Interviewer: The target is small ribosomal subunit protein bS6: MAKYEILYIIRPNIEEEAKNALVARFDSILTDNGATVVESKDWEKRRLAYEIQDFREGLYHVVNVEANDATALNEFDRLSKINGDILRHMIVKLDA

The starting antibody Fv, numbered sequentially along each chain, is: VH: QVQLKQSDAELVKPGASVKISCKASGYTFTNYIMHWVKQKPEQGLDWIGYIDLENGETKYNEKFKDKVTLTADKSSSTASMHLNSLTSEDSAVYFCKRKTVLGHYWGQGTTLTVSS VL: DILMTQSHKFMSTSVGDRVSITCKASQDIGEYVAWYQQKPGRSPKVLIYSAFLRQTGVPDRFTGSGSGTDFTLTISNVQSEDLTDYFCQQFLDAPLTFGVGTKLELK

Folding the sequences together gives this model.
Amino acid sequence: MAKYEILYIIRPNIEEEAKNALVARFDSILTDNGATVVESKDWEKRRLAYEIQDFREGLYHVVNVEANDATALNEFDRLSKINGDILRHMIVKLDA
Amino acid sequence: QVQLKQSDAELVKPGASVKISCKASGYTFTNYIMHWVKQKPEQGLDWIGYIDLENGETKYNEKFKDKVTLTADKSSSTASMHLNSLTSEDSAVYFCKRKTVLGHYWGQGTTLTVSS
Amino acid sequence: DILMTQSHKFMSTSVGDRVSITCKASQDIGEYVAWYQQKPGRSPKVLIYSAFLRQTGVPDRFTGSGSGTDFTLTISNVQSEDLTDYFCQQFLDAPLTFGVGTKLELK
């Protein structure tokens, strides 16, 4: 079982209810596709190294994930790229 | 806040073995991977390998697989690097390092001097 | 192994200037690059990771850019404390590999 750490950066002006729904949905994308969400936590608002979609900051959310293959990570990646509230995401395999 | 505290500098003779330790604290996410890096004076940095502090799983750079053994003590959150059959080429600063999506964190370094 | 190349070992600048330090990967690494500052006798300090994410406590004058194989660390409004060593690292695949560094010096 491989270990992953995911960061995704949410637009800073999102409504709190919408943010909570987004986080819940993306946690479910991982679990519905065979991964285990070990921890999913808001981190903090941070300034970005460059402007993304006219934002200079974003809300950081971190997820620790265990999976036997890349199926869940690939689906997360795909859906993150098309979601309008996610400015950027990063999936890091911790054991590489 | 993430802290990595390494053991003190070592002065050892050729042929000996040494243990360098790194104690981790401050990070609350379930990321227990500890990396090790070698830096020689006026040279680049070399990745040695990693150990998972949770379960002891390791991976080594092929360059170091016969020189280095990584161990972990889960109860104290301490990783240790054992270097054997020391030569002058092993004289370097050795760093432990954690890679997270929130940042990369380095220990203060442990200087190893192998001298007759 | 993924080779990280910094073409300039030394670069000269003045306080207040804008300087860009480059790094090239031997294969596509997406955005999986980190930029470090290292002062003599100290451990490396990460400035920018994942090409664009700034480490907590790093001043706004440090920015990163690039994707694929070509990456740039830019320092705007250079300060005297910025006149030190900078290097890149890829963290896409093992073995993790580092650039040899660029020393930023006073012109």

Designer: All structures and outcomes here come from computational prediction, and real binding may differ.

Interviewer: With H: and L: marking the heavy and light chains, and target residues unprefixed, what do H:Asn31Arg and H:Ile33Leu do together?

Designer: The predicted effect is strongly negative. In CDR-H1, H:Asn31 hydrogen-bonds to Glu5, and both original residues rest against Leu94. The variant has no reliable pose. Arginine may be too long here, but either change could be responsible.

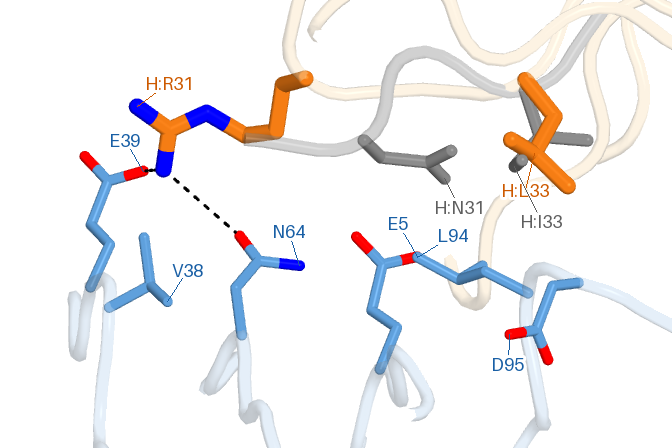
H:Asn31Arg and H:Ile33Leu near Glu5 and Leu94, with old side chains gray, new ones orange and target residues blue. Each close-up shows one of several predicted models, with close polar atoms joined by dashes; the text follows the consensus of the predictions, so the two can differ.

Interviewer: What about H:Glu57Lys with L:Gln55Glu?

Designer: Predicted affinity is higher, and this becomes the baseline. Neither original residue has a stable target contact. H:Lys57 in CDR-H2 now grazes Asp95, while L:Glu55 makes no lasting contact. Nearby, H:Glu54 gains a salt bridge to Lys3, though H:Tyr27 loses its hydrogen bond to Glu5. A positive charge plausibly suits Asp95, but neither change is tested alone.

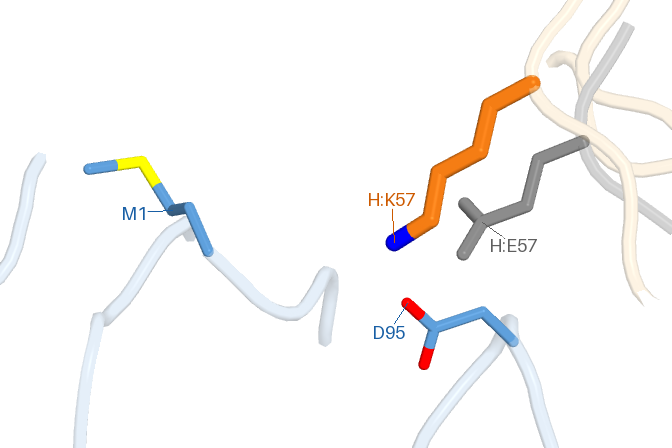
H:Glu57Lys beside Met1 and Asp95.

Interviewer: How does H:Leu102Asn fare in CDR-H3?

Designer: It is predicted to be severely damaging. The leucine lies against Trp43, Tyr60 and Val62, and with asparagine the binder has no dependable placement. A polar amide probably cannot replace leucine on this hydrophobic patch.

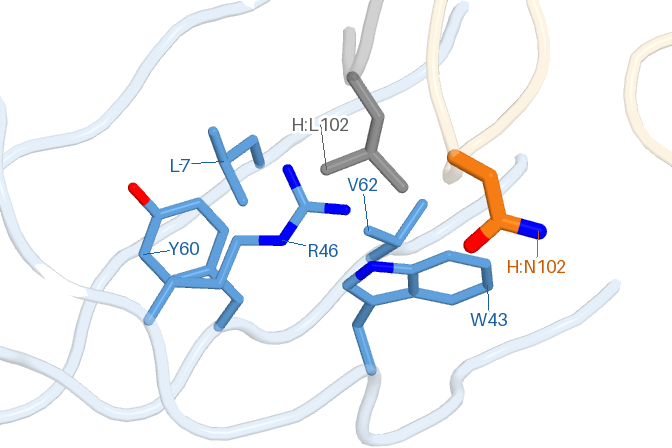
H:Leu102Asn, laid onto the earlier design's pose, near Trp43, Tyr60 and Val62.

Interviewer: And H:Leu102Asp at the same position?

Designer: Predicted affinity is far lower, again with an uncertain pose. Covering that patch would strip water from aspartate's charge, which is costly. Both replacements are near leucine's size, suggesting that its nonpolar character is what matters.

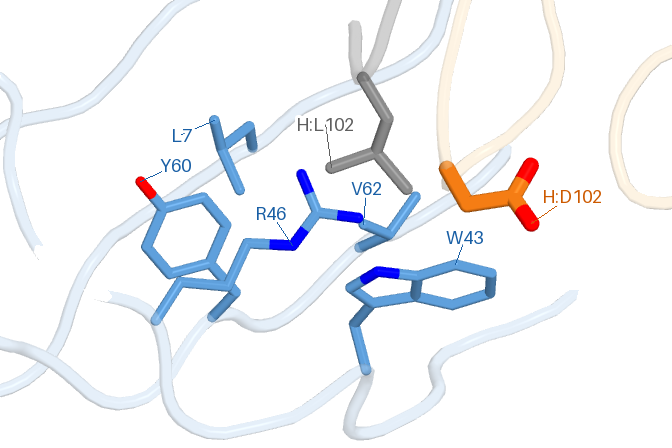
H:Leu102Asp, laid onto the earlier design's pose, near Trp43, Tyr60 and Val62.

Interviewer: What comes of combining H:Thr28Ile, H:Glu54Leu and L:Leu92Phe?

Designer: A large negative effect is predicted. In the baseline, H:Thr28 touches Trp43, H:Glu54 pairs with Lys3 while sitting near the like-charged Glu66, and L:Leu92 just brushes Ala96. Losing the salt bridge may hurt, but with no trustworthy pose the causes cannot be separated.

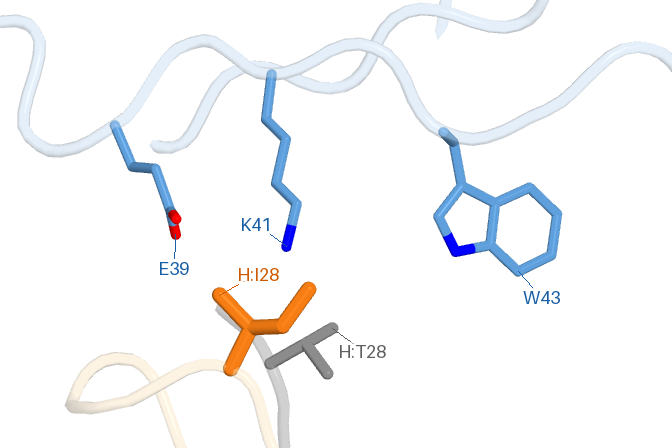
H:Thr28Ile near Glu39, Lys41 and Trp43.

Interviewer: Suppose H:Phe29Arg accompanies H:Glu54Gln?

Designer: That pair is predicted to be very damaging. H:Phe29 sits against Lys41, Trp43 and Val62, and the variant finds no convincing pose. Arginine could be repelled by Lys41, while glutamine removes the charge that pairs with Lys3. Either might account for the result.

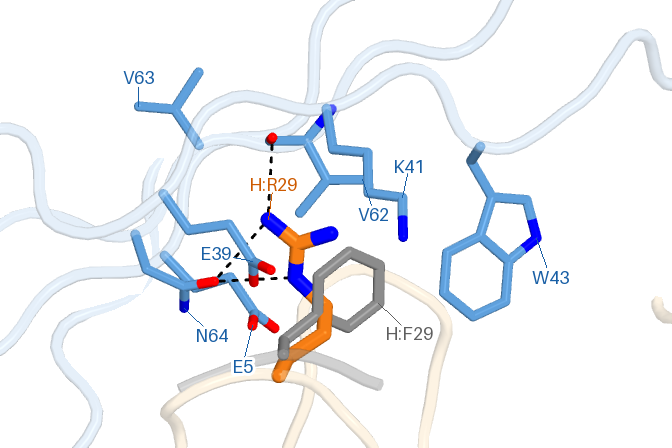
H:Phe29Arg near Lys41, Trp43 and Val62.

Interviewer: How do H:Asn31Met, H:Val101Asn and L:Tyr32Val work out?

Designer: Predicted affinity is lower, so the baseline stands. H:Met31 keeps Leu94 and reaches Lys3, Val38 and Asn64. H:Asn101 retains the backbone hydrogen bond to Glu5 and adds further bonds to it, but gives up Ile6 and Val62. In CDR-L1, L:Val32 loses tyrosine's packing along Met90 to Val92 and its hydrogen bond to the Ile91 backbone. The new contacts apparently fail to repay those losses.

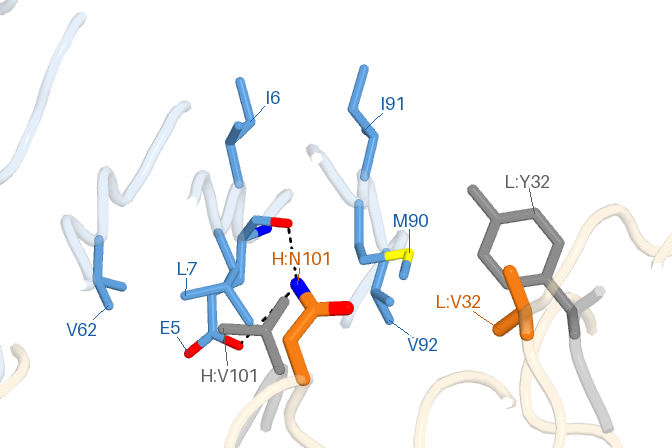
H:Val101Asn and L:Tyr32Val near Glu5, Ile6, Val62, Met90, Ile91 and Val92.

Interviewer: What happens with H:Lys99Phe alone?

Designer: It is predicted to be advantageous and is carried forward. This CDR-H3 lysine contacts Val92 and Leu94 and hydrogen-bonds to the backbones of Lys93 and Ala96. Phenylalanine keeps only Val92, but H:Lys59 picks up a bond to the Ala96 backbone and H:Val101 regains Met90, while a few other contacts fade. A ring may suit these nonpolar neighbours better than a partly buried charge.

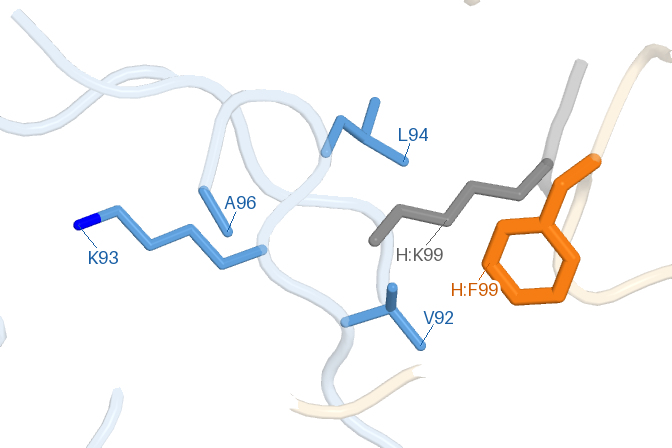
H:Lys99Phe near Val92, Lys93, Leu94 and Ala96.

Interviewer: What is the result of H:Asp52Thr with H:Val101Pro?

Designer: Predicted affinity falls sharply, and no pose is credible. H:Asp52 forms a salt bridge with Lys3, which neutral threonine cannot. H:Val101 nestles among Glu5, Ile6, Leu7, Val62, Met90 and Val92, with its backbone bonded to Glu5. Proline lacks a backbone NH and constrains the loop, so both changes could disturb an anchor.

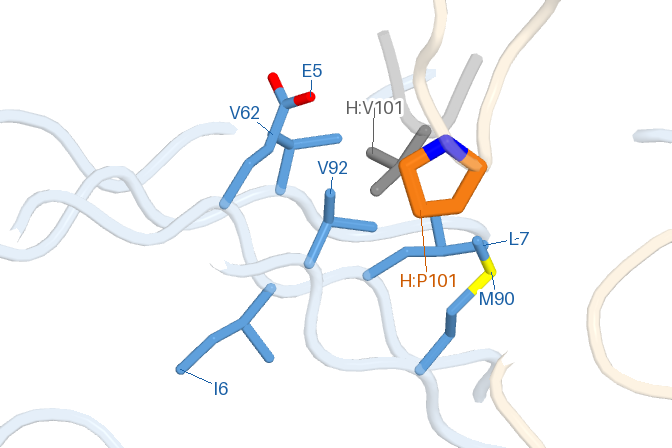
H:Val101Pro among Glu5, Ile6, Leu7, Val62, Met90 and Val92.

Interviewer: And the framework change L:Tyr49Asp?

Designer: The predicted effect is negative. The tyrosine leans on Met90, whereas aspartate has no consistent contact. H:Val101 and L:Leu53 also lose Met90, although L:Tyr32 regains it. A short, charged side chain seems a poor partner for this methionine.

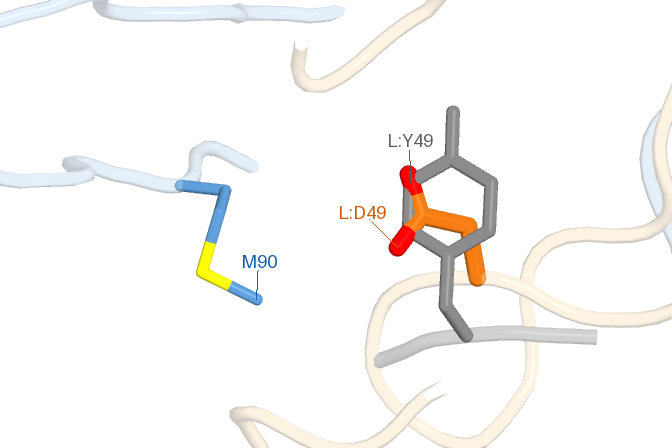
L:Tyr49Asp beside Met90.

Interviewer: Where do H:Thr28Asn, H:Val101Ser and L:Tyr32Glu lead?

Designer: To much lower predicted affinity, with the binder's position unresolved. H:Thr28 only skims the target in this baseline, but H:Val101 fills a largely hydrophobic site and L:Tyr32 bonds to the Ile91 backbone. Serine offers little nonpolar surface, and glutamate cannot normally donate a hydrogen bond. Those are likely costs, though neither is isolated.

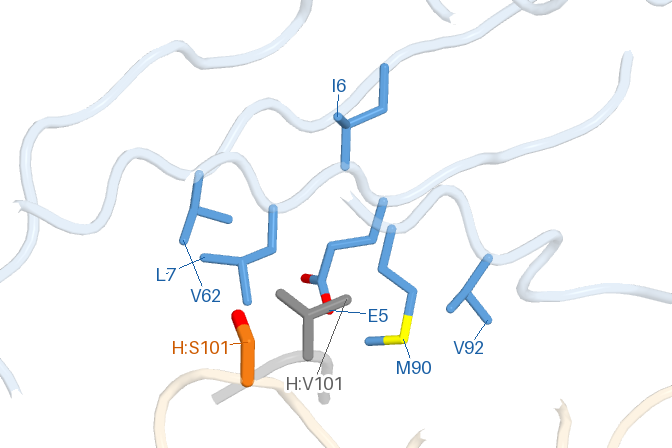
H:Val101Ser, laid onto the earlier design's pose, near Leu7, Val62, Met90 and Val92.

Interviewer: What does H:Phe29Ser do by itself?

Designer: It is predicted to be tolerated, with about the same affinity, so the baseline keeps phenylalanine. By now the ring packs only against Trp43, and serine trades that for light contact with Glu5, Glu39 and Asn64. H:Thr30 recovers a backbone hydrogen bond to Glu39, which may compensate. The ring appears dispensable in this setting.

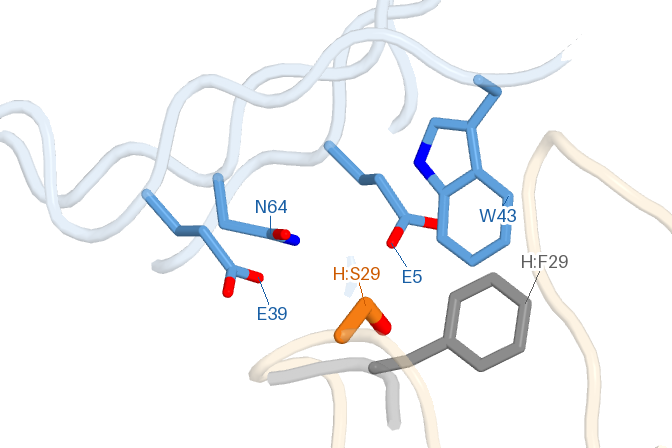
H:Phe29Ser near Glu5, Glu39, Trp43 and Asn64.

Interviewer: How about H:Thr30Pro, H:Glu54Asp and L:Tyr32His together?

Designer: The predicted effect is positive, and all three enter the baseline. H:Pro30 exchanges threonine's hydrogen bonds to Glu39 and Asn64 for packing against Val38, Glu39 and Asn64, and may stiffen CDR-H1. The shorter H:Asp54 keeps the Lys3 salt bridge without the close approach to Glu66. L:His32 preserves the bond to the Ile91 backbone. Elsewhere, H:Ile33 regains Leu94 and L:Phe91 meets Val92. The credit belongs to the combination.

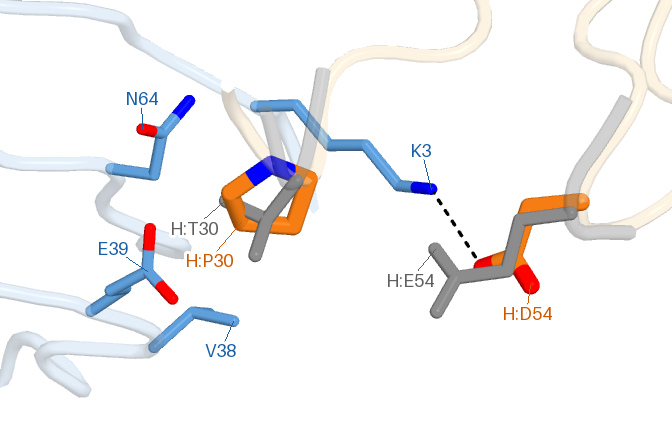
H:Thr30Pro and H:Glu54Asp near Lys3, Val38, Glu39 and Asn64.

Interviewer: What follows from H:Thr100Ile in CDR-H3?

Designer: Predicted affinity is far lower. Both side chains make only glancing contact with Glu5. H:Val101 loses Ile6 and H:Thr28 loses Trp43, but these shifts hardly explain so large a drop. Threonine may help shape the loop.

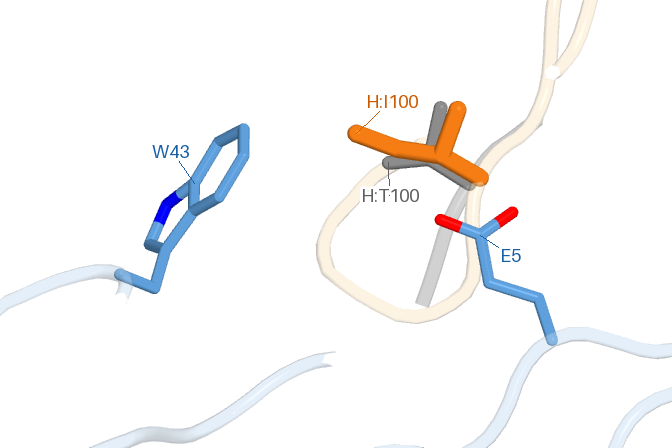
H:Thr100Ile near Glu5 and Trp43.

Interviewer: And H:Asn31Ile paired with L:Asp93Ile?

Designer: This variant is predicted to be highly damaging. H:Ile31 scarcely reaches Glu5, losing asparagine's hydrogen bond to it and the packing against Leu94. In CDR-L3, L:Ile93 loses a faint contact with Ala96. The heavy-chain loss looks more important, but that is an inference from a double change.

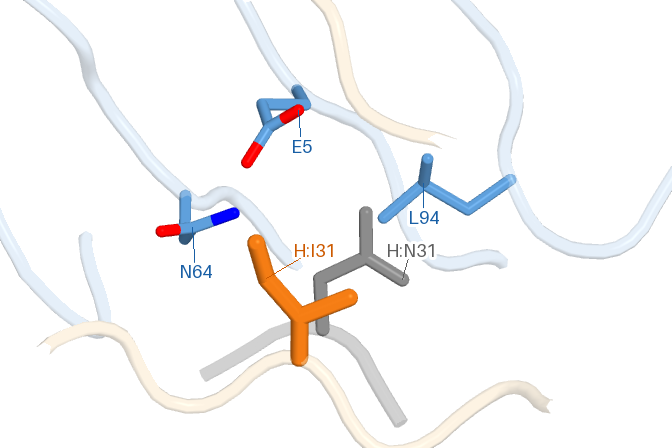
H:Asn31Ile near Glu5, Asn64 and Leu94.

Interviewer: What about H:Pro30Leu with L:Asp93Ser?

Designer: The predicted effect is negative, and neither change is kept. H:Leu30 leaves Val38 and Glu39 for Trp43 and Val62, with a backbone hydrogen bond to Asn64. L:Ser93 brushes Ala96 just as aspartate does. The relocation suggests that CDR-H1 sits less favorably, though a contribution from serine cannot be excluded.

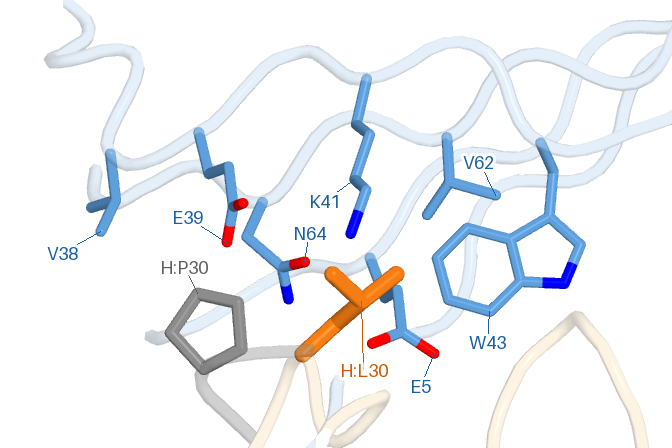
H:Pro30Leu near Val38, Glu39, Trp43, Val62 and Asn64.

Interviewer: Which design comes out best overall?

Designer: The one carrying H:Thr30Pro, H:Glu54Asp, H:Glu57Lys, H:Lys99Phe, L:Tyr32His and L:Gln55Glu. Its predicted affinity is far higher than the starting design's, and its interface is modelled with confidence.

Its sequence is: VH: QVQLKQSDAELVKPGASVKISCKASGYTFPNYIMHWVKQKPEQGLDWIGYIDLDNGKTKYNEKFKDKVTLTADKSSSTASMHLNSLTSEDSAVYFCKRFTVLGHYWGQGTTLTVSS VL: DILMTQSHKFMSTSVGDRVSITCKASQDIGEHVAWYQQKPGRSPKVLIYSAFLRETGVPDRFTGSGSGTDFTLTISNVQSEDLTDYFCQQFLDAPLTFGVGTKLELK

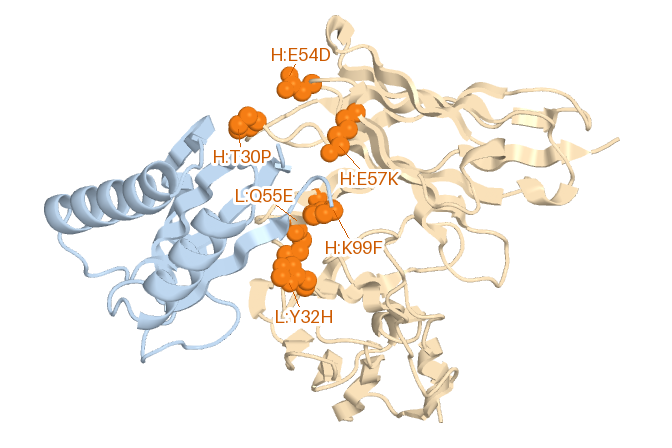
The final complex, with the target pale blue, the binder pale orange and side chains that differ from the start as orange spheres.

Interviewer: So what does this target want from a binder?

Designer: The predictions favor a nonpolar CDR-H3 against the target's strands. H:Leu102 covers Leu7, Trp43, Tyr60 and Val62, H:Val101 packs beside it while its backbone bonds to Glu5, and H:Phe99 meets Val92. Single changes support leucine at H:102 and phenylalanine at H:99, along with threonine at H:100 and tyrosine at L:49.

Around that core, they favor matched polar partners, on evidence from combined changes. H:Asp52 and H:Asp54 pair with Lys3, H:Lys57 now forms a salt bridge with Asp95, H:Asn31 bonds to Glu5, and L:His32 bonds to the Ile91 backbone. A compact proline fits at H:30, while H:29 can accept serine.

They disfavor asparagine or aspartate at H:102, aspartate at L:49 and isoleucine at H:100. Every variant that replaces H:Val101 or H:Asn31, or removes an acid facing Lys3, also has lower predicted affinity, though always alongside other changes. The favored pattern is hydrophobic side chains on the hydrophobic patch, with charges and hydrogen-bonding groups placed where the target offers a partner.